Substitutions in a nanobody against a winged helix-turn-helix regulator

The target was a winged helix-turn-helix transcriptional regulator from Actinomycetes, possibly a single domain of it.

Target sequence: MSGLSTAVRVRILAHLLDSPATVTELTQDLGLSQAAVSNHLRILRHLNLAKGTREGKNVVYSLPDNHVRTMISEIFEHIQHEDDDFQ

Starting nanobody, numbered sequentially along the chain: QVQLVESGGGLVQAGGSLRLSCAASRRISSLFRVAWFRQAPGKEREFVAKIVLLINLKTYGDSVKGRFTISRDKGKNTVYLQMDSLKPEDTAVYYCAAVSISSVTPDPNPYDYWGQGTQVTVSS

This is the structural model for those sequences.
Amino acid sequence: MSGLSTAVRVRILAHLLDSPATVTELTQDLGLSQAAVSNHLRILRHLNLAKGTREGKNVVYSLPDNHVRTMISEIFEHIQHEDDDFQ
Amino acid sequence: QVQLVESGGGLVQAGGSLRLSCAASRRISSLFRVAWFRQAPGKEREFVAKIVLLINLKTYGDSVKGRFTISRDKGKNTVYLQMDSLKPEDTAVYYCAAVSISSVTPDPNPYDYWGQGTQVTVSS
């Protein structure tokens, strides 16, 4: 259960590393329910790994700063490297 | 240091199909996003498609949406562009480009690596 929840948060963070997004965009692009996306964003906001900015009628989510972007990038590099290693 | 090599270009009749390949010299696990661009003579370079590799997120330019499909083969370090229902307007040099995970930034980011390009010519 927690591993699946972690995978969803990883997918949200990877999307935000590529481009800021609304909840609707995240649900559509990642194939997740709106409730799941909203819950994971709440957790990510609490951890200071995402921020919401109101733009008109929508809230657009993004990574809060360059420090978080660098940290997330390093984590993703490790995750991707381990996929194909038979060592 | 990643080298990208495109292949699969050529001459095809309108309505036909081609599949372009972008092979990476090292494991694509160090890349965050791979994209295809094209440039016709006398025109600006145009975005065609991109894929965010970790999450398989695909985005297409308006002129190719519904006709082209980007995909990846993790085992072969290769990203593909399947081009269907080709039109003479698709004639261009097609370039593969990539940005590494370590260099992706919040600004509209230039790509770190570029291939040499492969010519696609669509005859009427």

All structures and binding effects described here were computed, and none was checked by experiment.

1. The first candidate put aspartate in place of Ser30 and tyrosine in place of Phe32, both in CDR1, and was computed to be unfavorable. Ser30 had only grazed the target's Gln80, while Phe32 had rested against its Leu17 and Asp18. No reliable binding arrangement emerged, so neither substitution could be singled out, and the starting nanobody remained the working design.

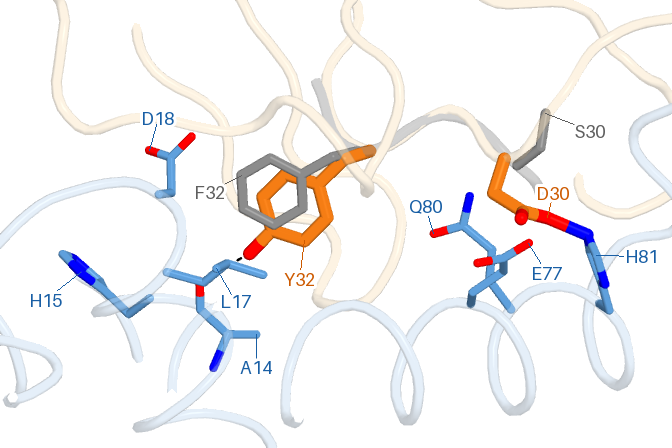
Aspartate for Ser30 and tyrosine for Phe32, with old side chains gray, new ones orange, and target residues, including Leu17, Asp18 and Gln80, blue. These views use one predicted model apiece and draw its polar contacts as dashes; the text counts only contacts that most of the models share.

2. With lysine in place of Arg27 and glycine in place of Ser29, again in CDR1, predicted affinity hardly moved. Lys27 formed a salt bridge with the target's Asp85, which arginine had only brushed. Gly29 kept the backbone hydrogen bond to the target's Gln80 but lost serine's packing against Gln80 and His81. The effects may have canceled, and neither substitution was kept.

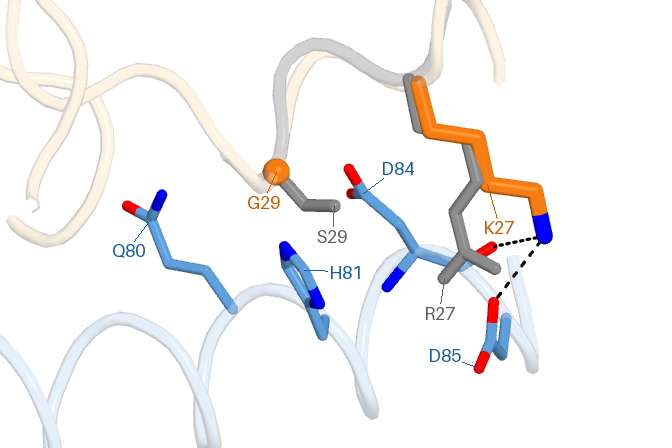
Lysine for Arg27 and glycine for Ser29, with the target's Gln80, His81, Asp84 and Asp85.

3. Threonine in place of Leu54 and tyrosine in place of Leu57, both in CDR2, gave a large predicted loss. Leu54 had lain against the target's Phe76 and Gln80, and Leu57 against its His15 and Asp29. The candidate had no dependable placement and was dropped. A smaller, more polar residue at 54 or a bulky ring at 57 could each have spoiled the fit.

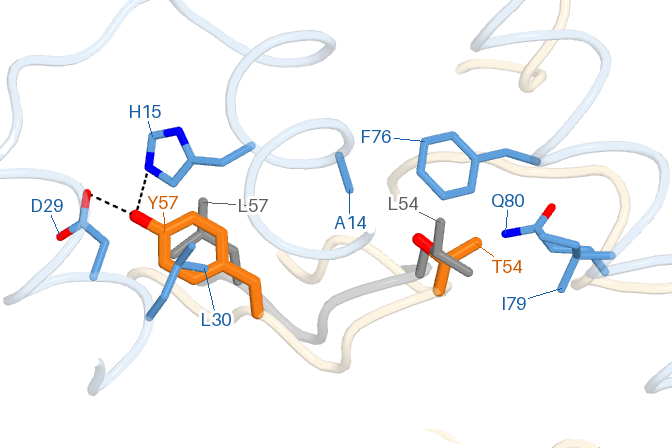
Threonine for Leu54 and tyrosine for Leu57, with target residues including His15, Asp29 and Phe76.

4. Asparagine in place of Lys50, in CDR2, was computed to be strongly unfavorable. Lysine had formed a salt bridge with the target's Asp18, as had the nanobody's Arg33. Asparagine is shorter and uncharged, and with it the complex could not be modeled convincingly. This suggested that the charge pair was an anchor, and Lys50 stayed.

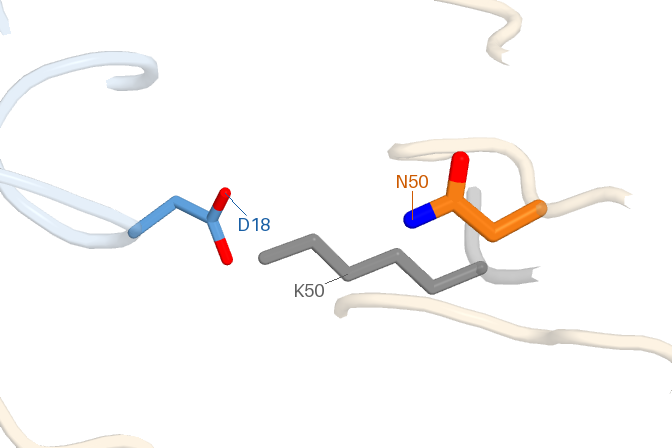
Asparagine for Lys50, with the target's Asp18.

5. Threonine in place of Val104, in CDR3, left predicted affinity about where it was. Valine had leaned on the target's Leu17, whereas the similarly sized but more polar threonine met its Thr70. The nanobody's Ile101 also stopped packing against the target's Ser73. The loop apparently tolerated this exchange, but the working design kept valine.

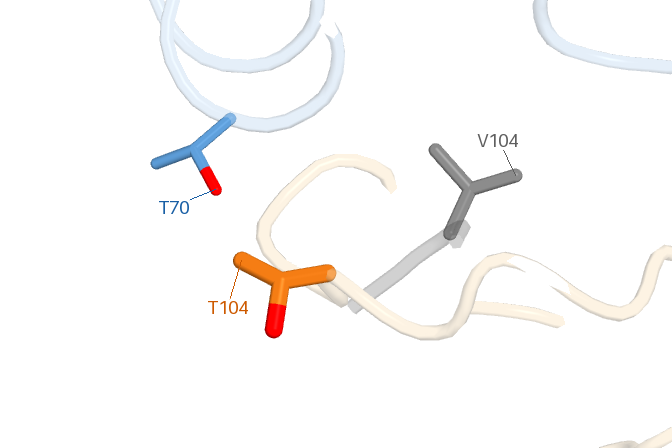
Threonine for Val104, with the old binder laid onto the new arrangement and the target's Thr70 drawn.

6. Asparagine in place of Ser30, in CDR1, produced a predicted gain. Where serine had made only marginal contact with the target's Gln80, asparagine settled against the helical Glu77. Its longer, neutral side chain probably supplied extra contact without bringing a like charge up to the glutamate. This candidate became the working design.

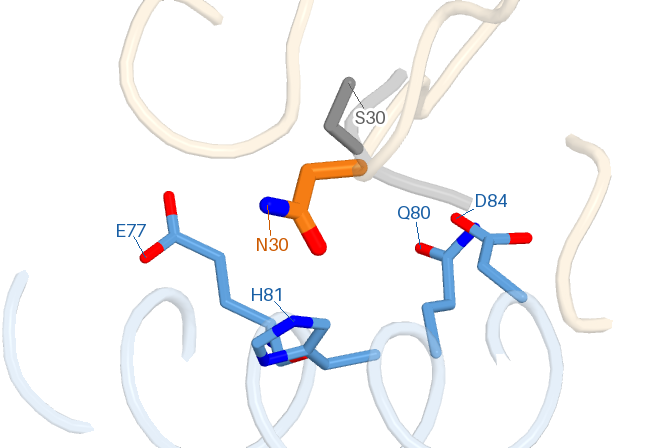
Asparagine for Ser30, with the target's Glu77, Gln80, His81 and Asp84.

7. Valine in place of Ile28, in CDR1, was computed to be essentially neutral. Isoleucine had just reached the target's Asp84, and the shorter valine made no lasting contact. There seemed to have been little to lose from this side chain, and Ile28 was retained.

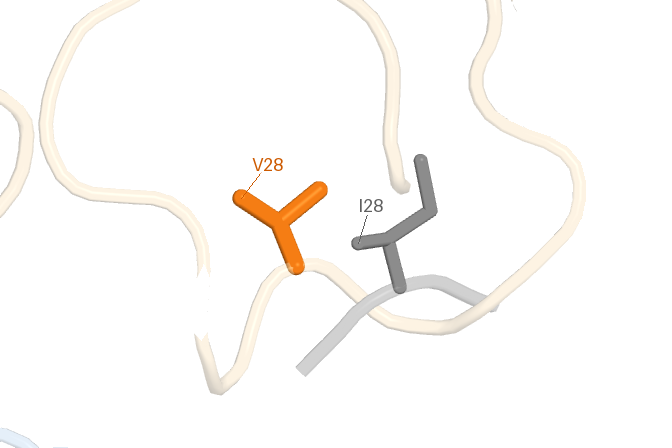
Valine for Ile28, with no target residue near enough to be drawn.

8. The candidate with asparagine in place of Phe32 in CDR1 and isoleucine in place of Leu54 in CDR2 was expected to be a weaker binder. Asn32 hydrogen-bonded to the target's Asp18 but gave up the ring's packing on Leu17 and Asp18. Ile54 still touched the target's Phe76, while exchanging Ile79 for Ala14. Elsewhere, the nanobody's Ser29 gained contact with the target's Gln80, and Leu57 left the target's His15. Lost hydrophobic contact at 32 was a plausible cause, though not an isolated one. Both substitutions were set aside.

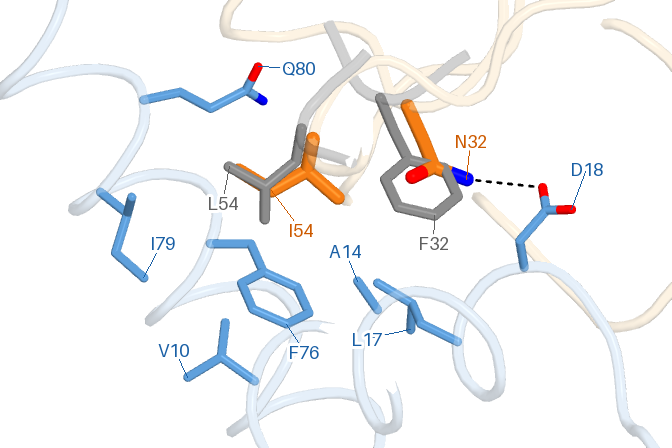
Asparagine for Phe32 and isoleucine for Leu54, with target residues including Ala14, Leu17, Asp18, Phe76 and Ile79.

9. Predicted affinity increased with isoleucine in place of Leu31 in CDR1 and serine in place of Asn109 in CDR3. Position 31 made the same backbone hydrogen bond to the target's Gln80 before and after, and neither residue at 109 held a contact with the target. The contacts therefore did not explain the gain. Both substitutions entered the working design.

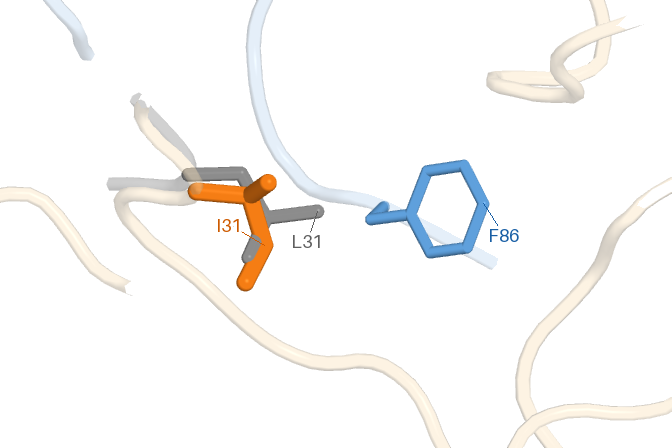
Isoleucine for Leu31, with the target's Phe86.

10. Tyrosine in place of Phe32 in CDR1, together with alanine in place of Val52 in CDR2, sharply decreased predicted affinity. Both original residues had pressed against the target's Asp18, and Phe32 against its Leu17 as well. No trustworthy complex was obtained. Adding a hydroxyl on one side of the aspartate and trimming a side chain on another may have disturbed its surroundings, and the pair was discarded.

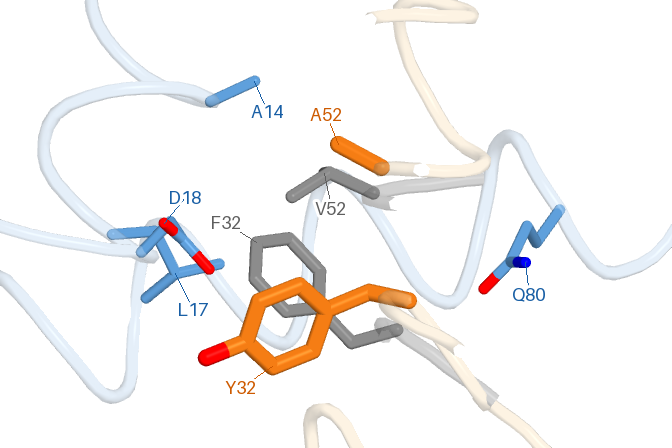
Tyrosine for Phe32 and alanine for Val52, with the target's Ala14, Leu17, Asp18 and Gln80.

11. Alanine in place of Thr105, in CDR3, made no appreciable difference to predicted binding. Either residue merely skimmed the target's Arg69. The nanobody's Val104 lost a backbone hydrogen bond to that arginine, while its Arg27, Ile55 and Ile101 picked up contacts with the target's Asp85, His15 and Gln80, respectively. The threonine side chain seemed to contribute little, but it stayed in the working design.

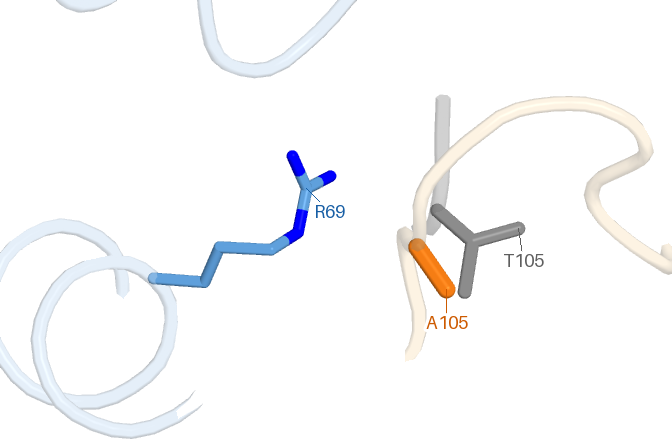
Alanine for Thr105, with the target's Arg69.

12. A large predicted loss followed from leucine in place of Ile31 in CDR1 and aspartate in place of Ile101 in CDR3. The restored leucine kept the backbone hydrogen bond to the target's Gln80. Ile101 had nestled among the target's Leu17, Ser73, Phe76 and Glu77, but aspartate retained only a faint contact with Ser73. The nanobody shifted, and its Asn30 came away from the target's Glu77. A negative charge in a partly hydrophobic site beside a glutamate was the likelier cause, although the reversion could have contributed. Neither was carried forward.

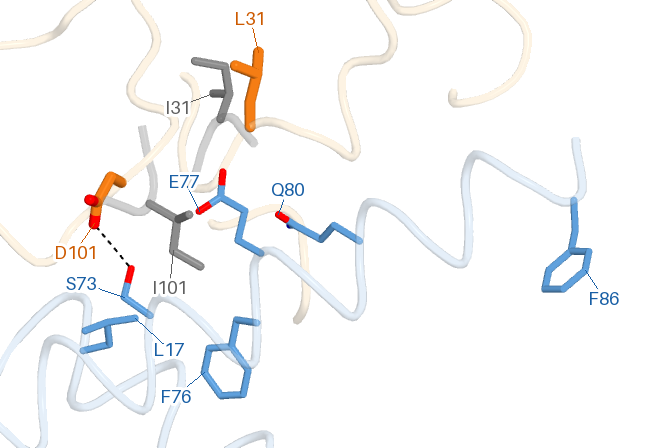
Leucine for Ile31 and aspartate for Ile101, with target residues including Leu17, Ser73, Phe76 and Glu77.

13. Tyrosine in place of Phe32, this time alone, was computed to be highly unfavorable. The ring still lay against the target's Leu17 and Asp18, and it added a hydrogen bond to the backbone of Ala14. The nanobody's Arg27, Arg72 and Asn77 also gained contacts near the target's C-terminus. These additions did not account for the loss, though the hydroxyl may have been costly to bury or accommodate. Tyrosine here could also have contributed to the predicted losses of candidates 1 and 10. Phenylalanine stayed.

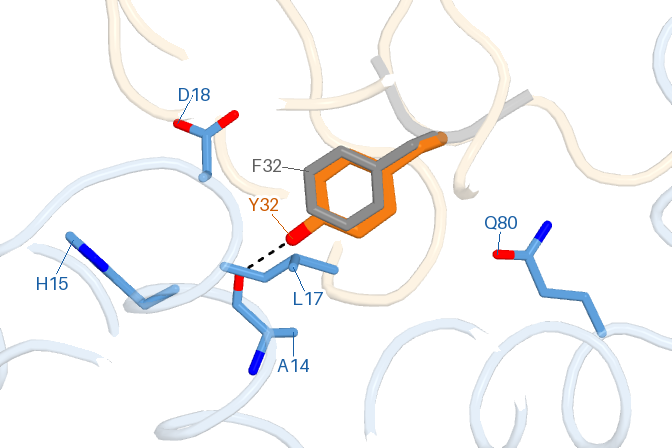
Tyrosine for Phe32, with the target's Ala14, His15, Leu17, Asp18 and Gln80.

14. With threonine in place of Val52 and methionine in place of Ile55, both in CDR2, the nanobody was expected to be a much weaker binder. Val52 had touched the target's Asp18, and Ile55 had sat against Arg11 and Ala14 on the same helix. The candidate found no convincing position and was not kept. Either the added polarity at 52 or the longer, more flexible chain at 55 might have been responsible.

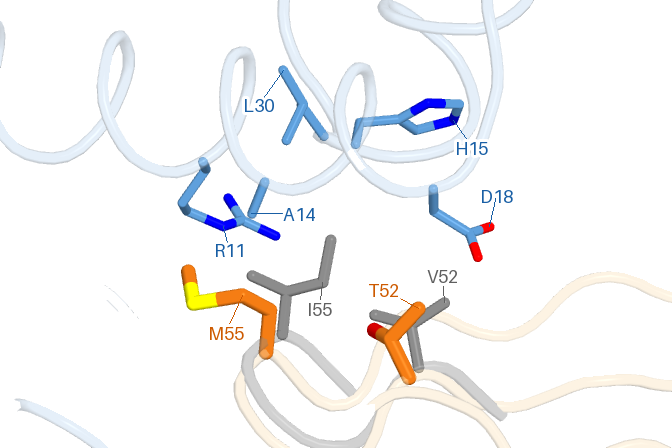
Threonine for Val52 and methionine for Ile55, with target residues including Arg11, Ala14 and Asp18.

15. Tyrosine in place of Pro106, in CDR3, was computed to be favorable. Proline had scarcely reached the target's Arg69. Tyrosine packed against the target's Asp18, Ser19, Pro20, Ser62 and Arg69, and hydrogen-bonded to the backbone of its Leu16 and Leu63. The ring appeared to fill unused space where its hydroxyl could find partners, outweighing the lost contact between the nanobody's Leu54 and the target's Gln80. This became the working design.

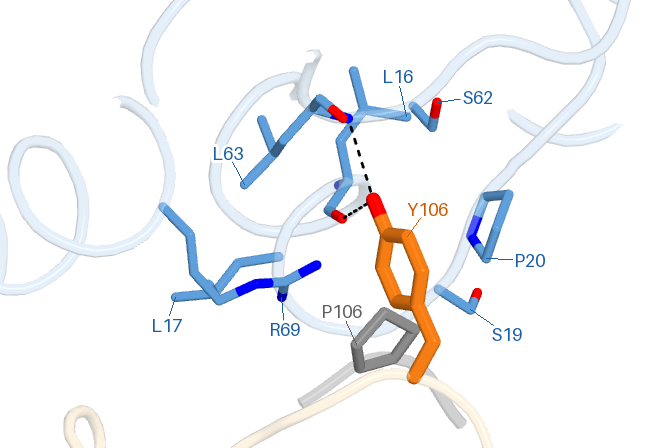
Tyrosine for Pro106, with the target's Leu16, Leu17, Ser19, Pro20, Ser62, Leu63 and Arg69.

16. Lysine in place of Val52 in CDR2 and phenylalanine in place of Val104 in CDR3 brought a steep decrease in predicted affinity. Val52 had rested on the target's Asp18, and Val104 on its Leu17. No credible bound arrangement was found. Although lysine might in principle pair with the aspartate, the nanobody's Arg33 and Lys50 already did so, and either larger side chain could have crowded the site. Both valines were retained.

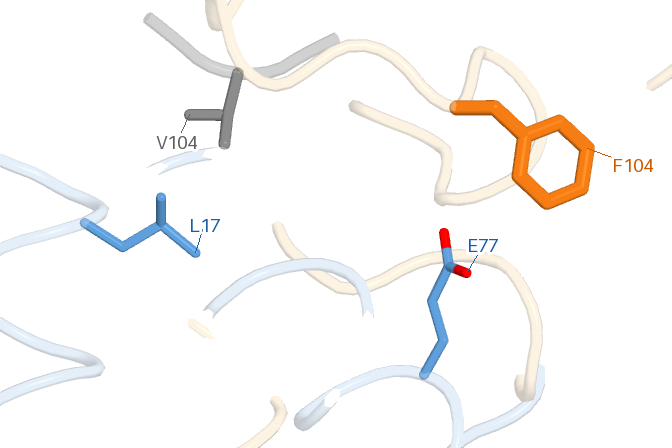
Phenylalanine for Val104, with the variant laid onto the earlier design's arrangement and the target's Leu17 and Glu77 drawn.

The best design overall was candidate 15, which carried Asn30, Ile31, Tyr106 and Ser109. It had a confidently modeled interface and was expected to be a much stronger binder than the starting nanobody.

Final sequence: QVQLVESGGGLVQAGGSLRLSCAASRRISNIFRVAWFRQAPGKEREFVAKIVLLINLKTYGDSVKGRFTISRDKGKNTVYLQMDSLKPEDTAVYYCAAVSISSVTYDPSPYDYWGQGTQVTVSS

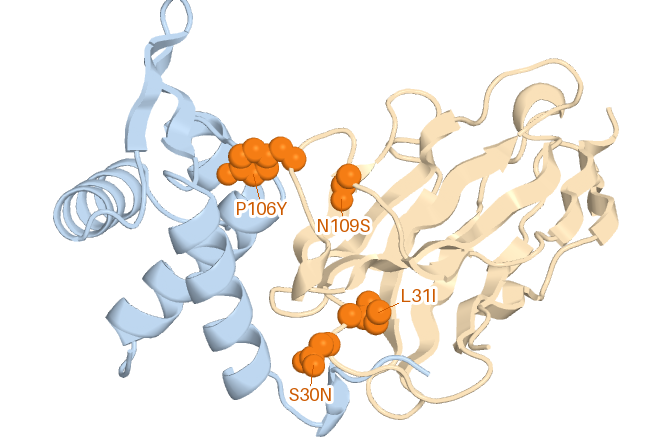
The whole final complex, with the target pale blue, the nanobody pale orange, and side chains that differ from the start as orange spheres.

In this model the target's C-terminal Phe86 lay against the nanobody's Ile31 and also its Leu4, Cys22, Ala24, Val34 and Val79. Most of these normally face a nanobody's core, so that contact deserved caution.

The predictions favored a binder built around the target's Leu17 and Asp18, with positive charges at 33 and 50 to pair with the aspartate, phenylalanine at 32, and compact side chains at 52 and 104. They favored keeping aliphatic residues at 54, 55, 57 and 101 against the target's helices, although these positions were changed only in pairs. The clearest predicted gains came at positions that had made little contact: a neutral amide at 30 reached the target's Glu77, and tyrosine at 106 combined packing with hydrogen bonds to the target's backbone. The predictions argued most directly against asparagine for Lys50 and tyrosine for Phe32 and, on the evidence of paired substitutions, against a negative charge at 101 or replacing Val52.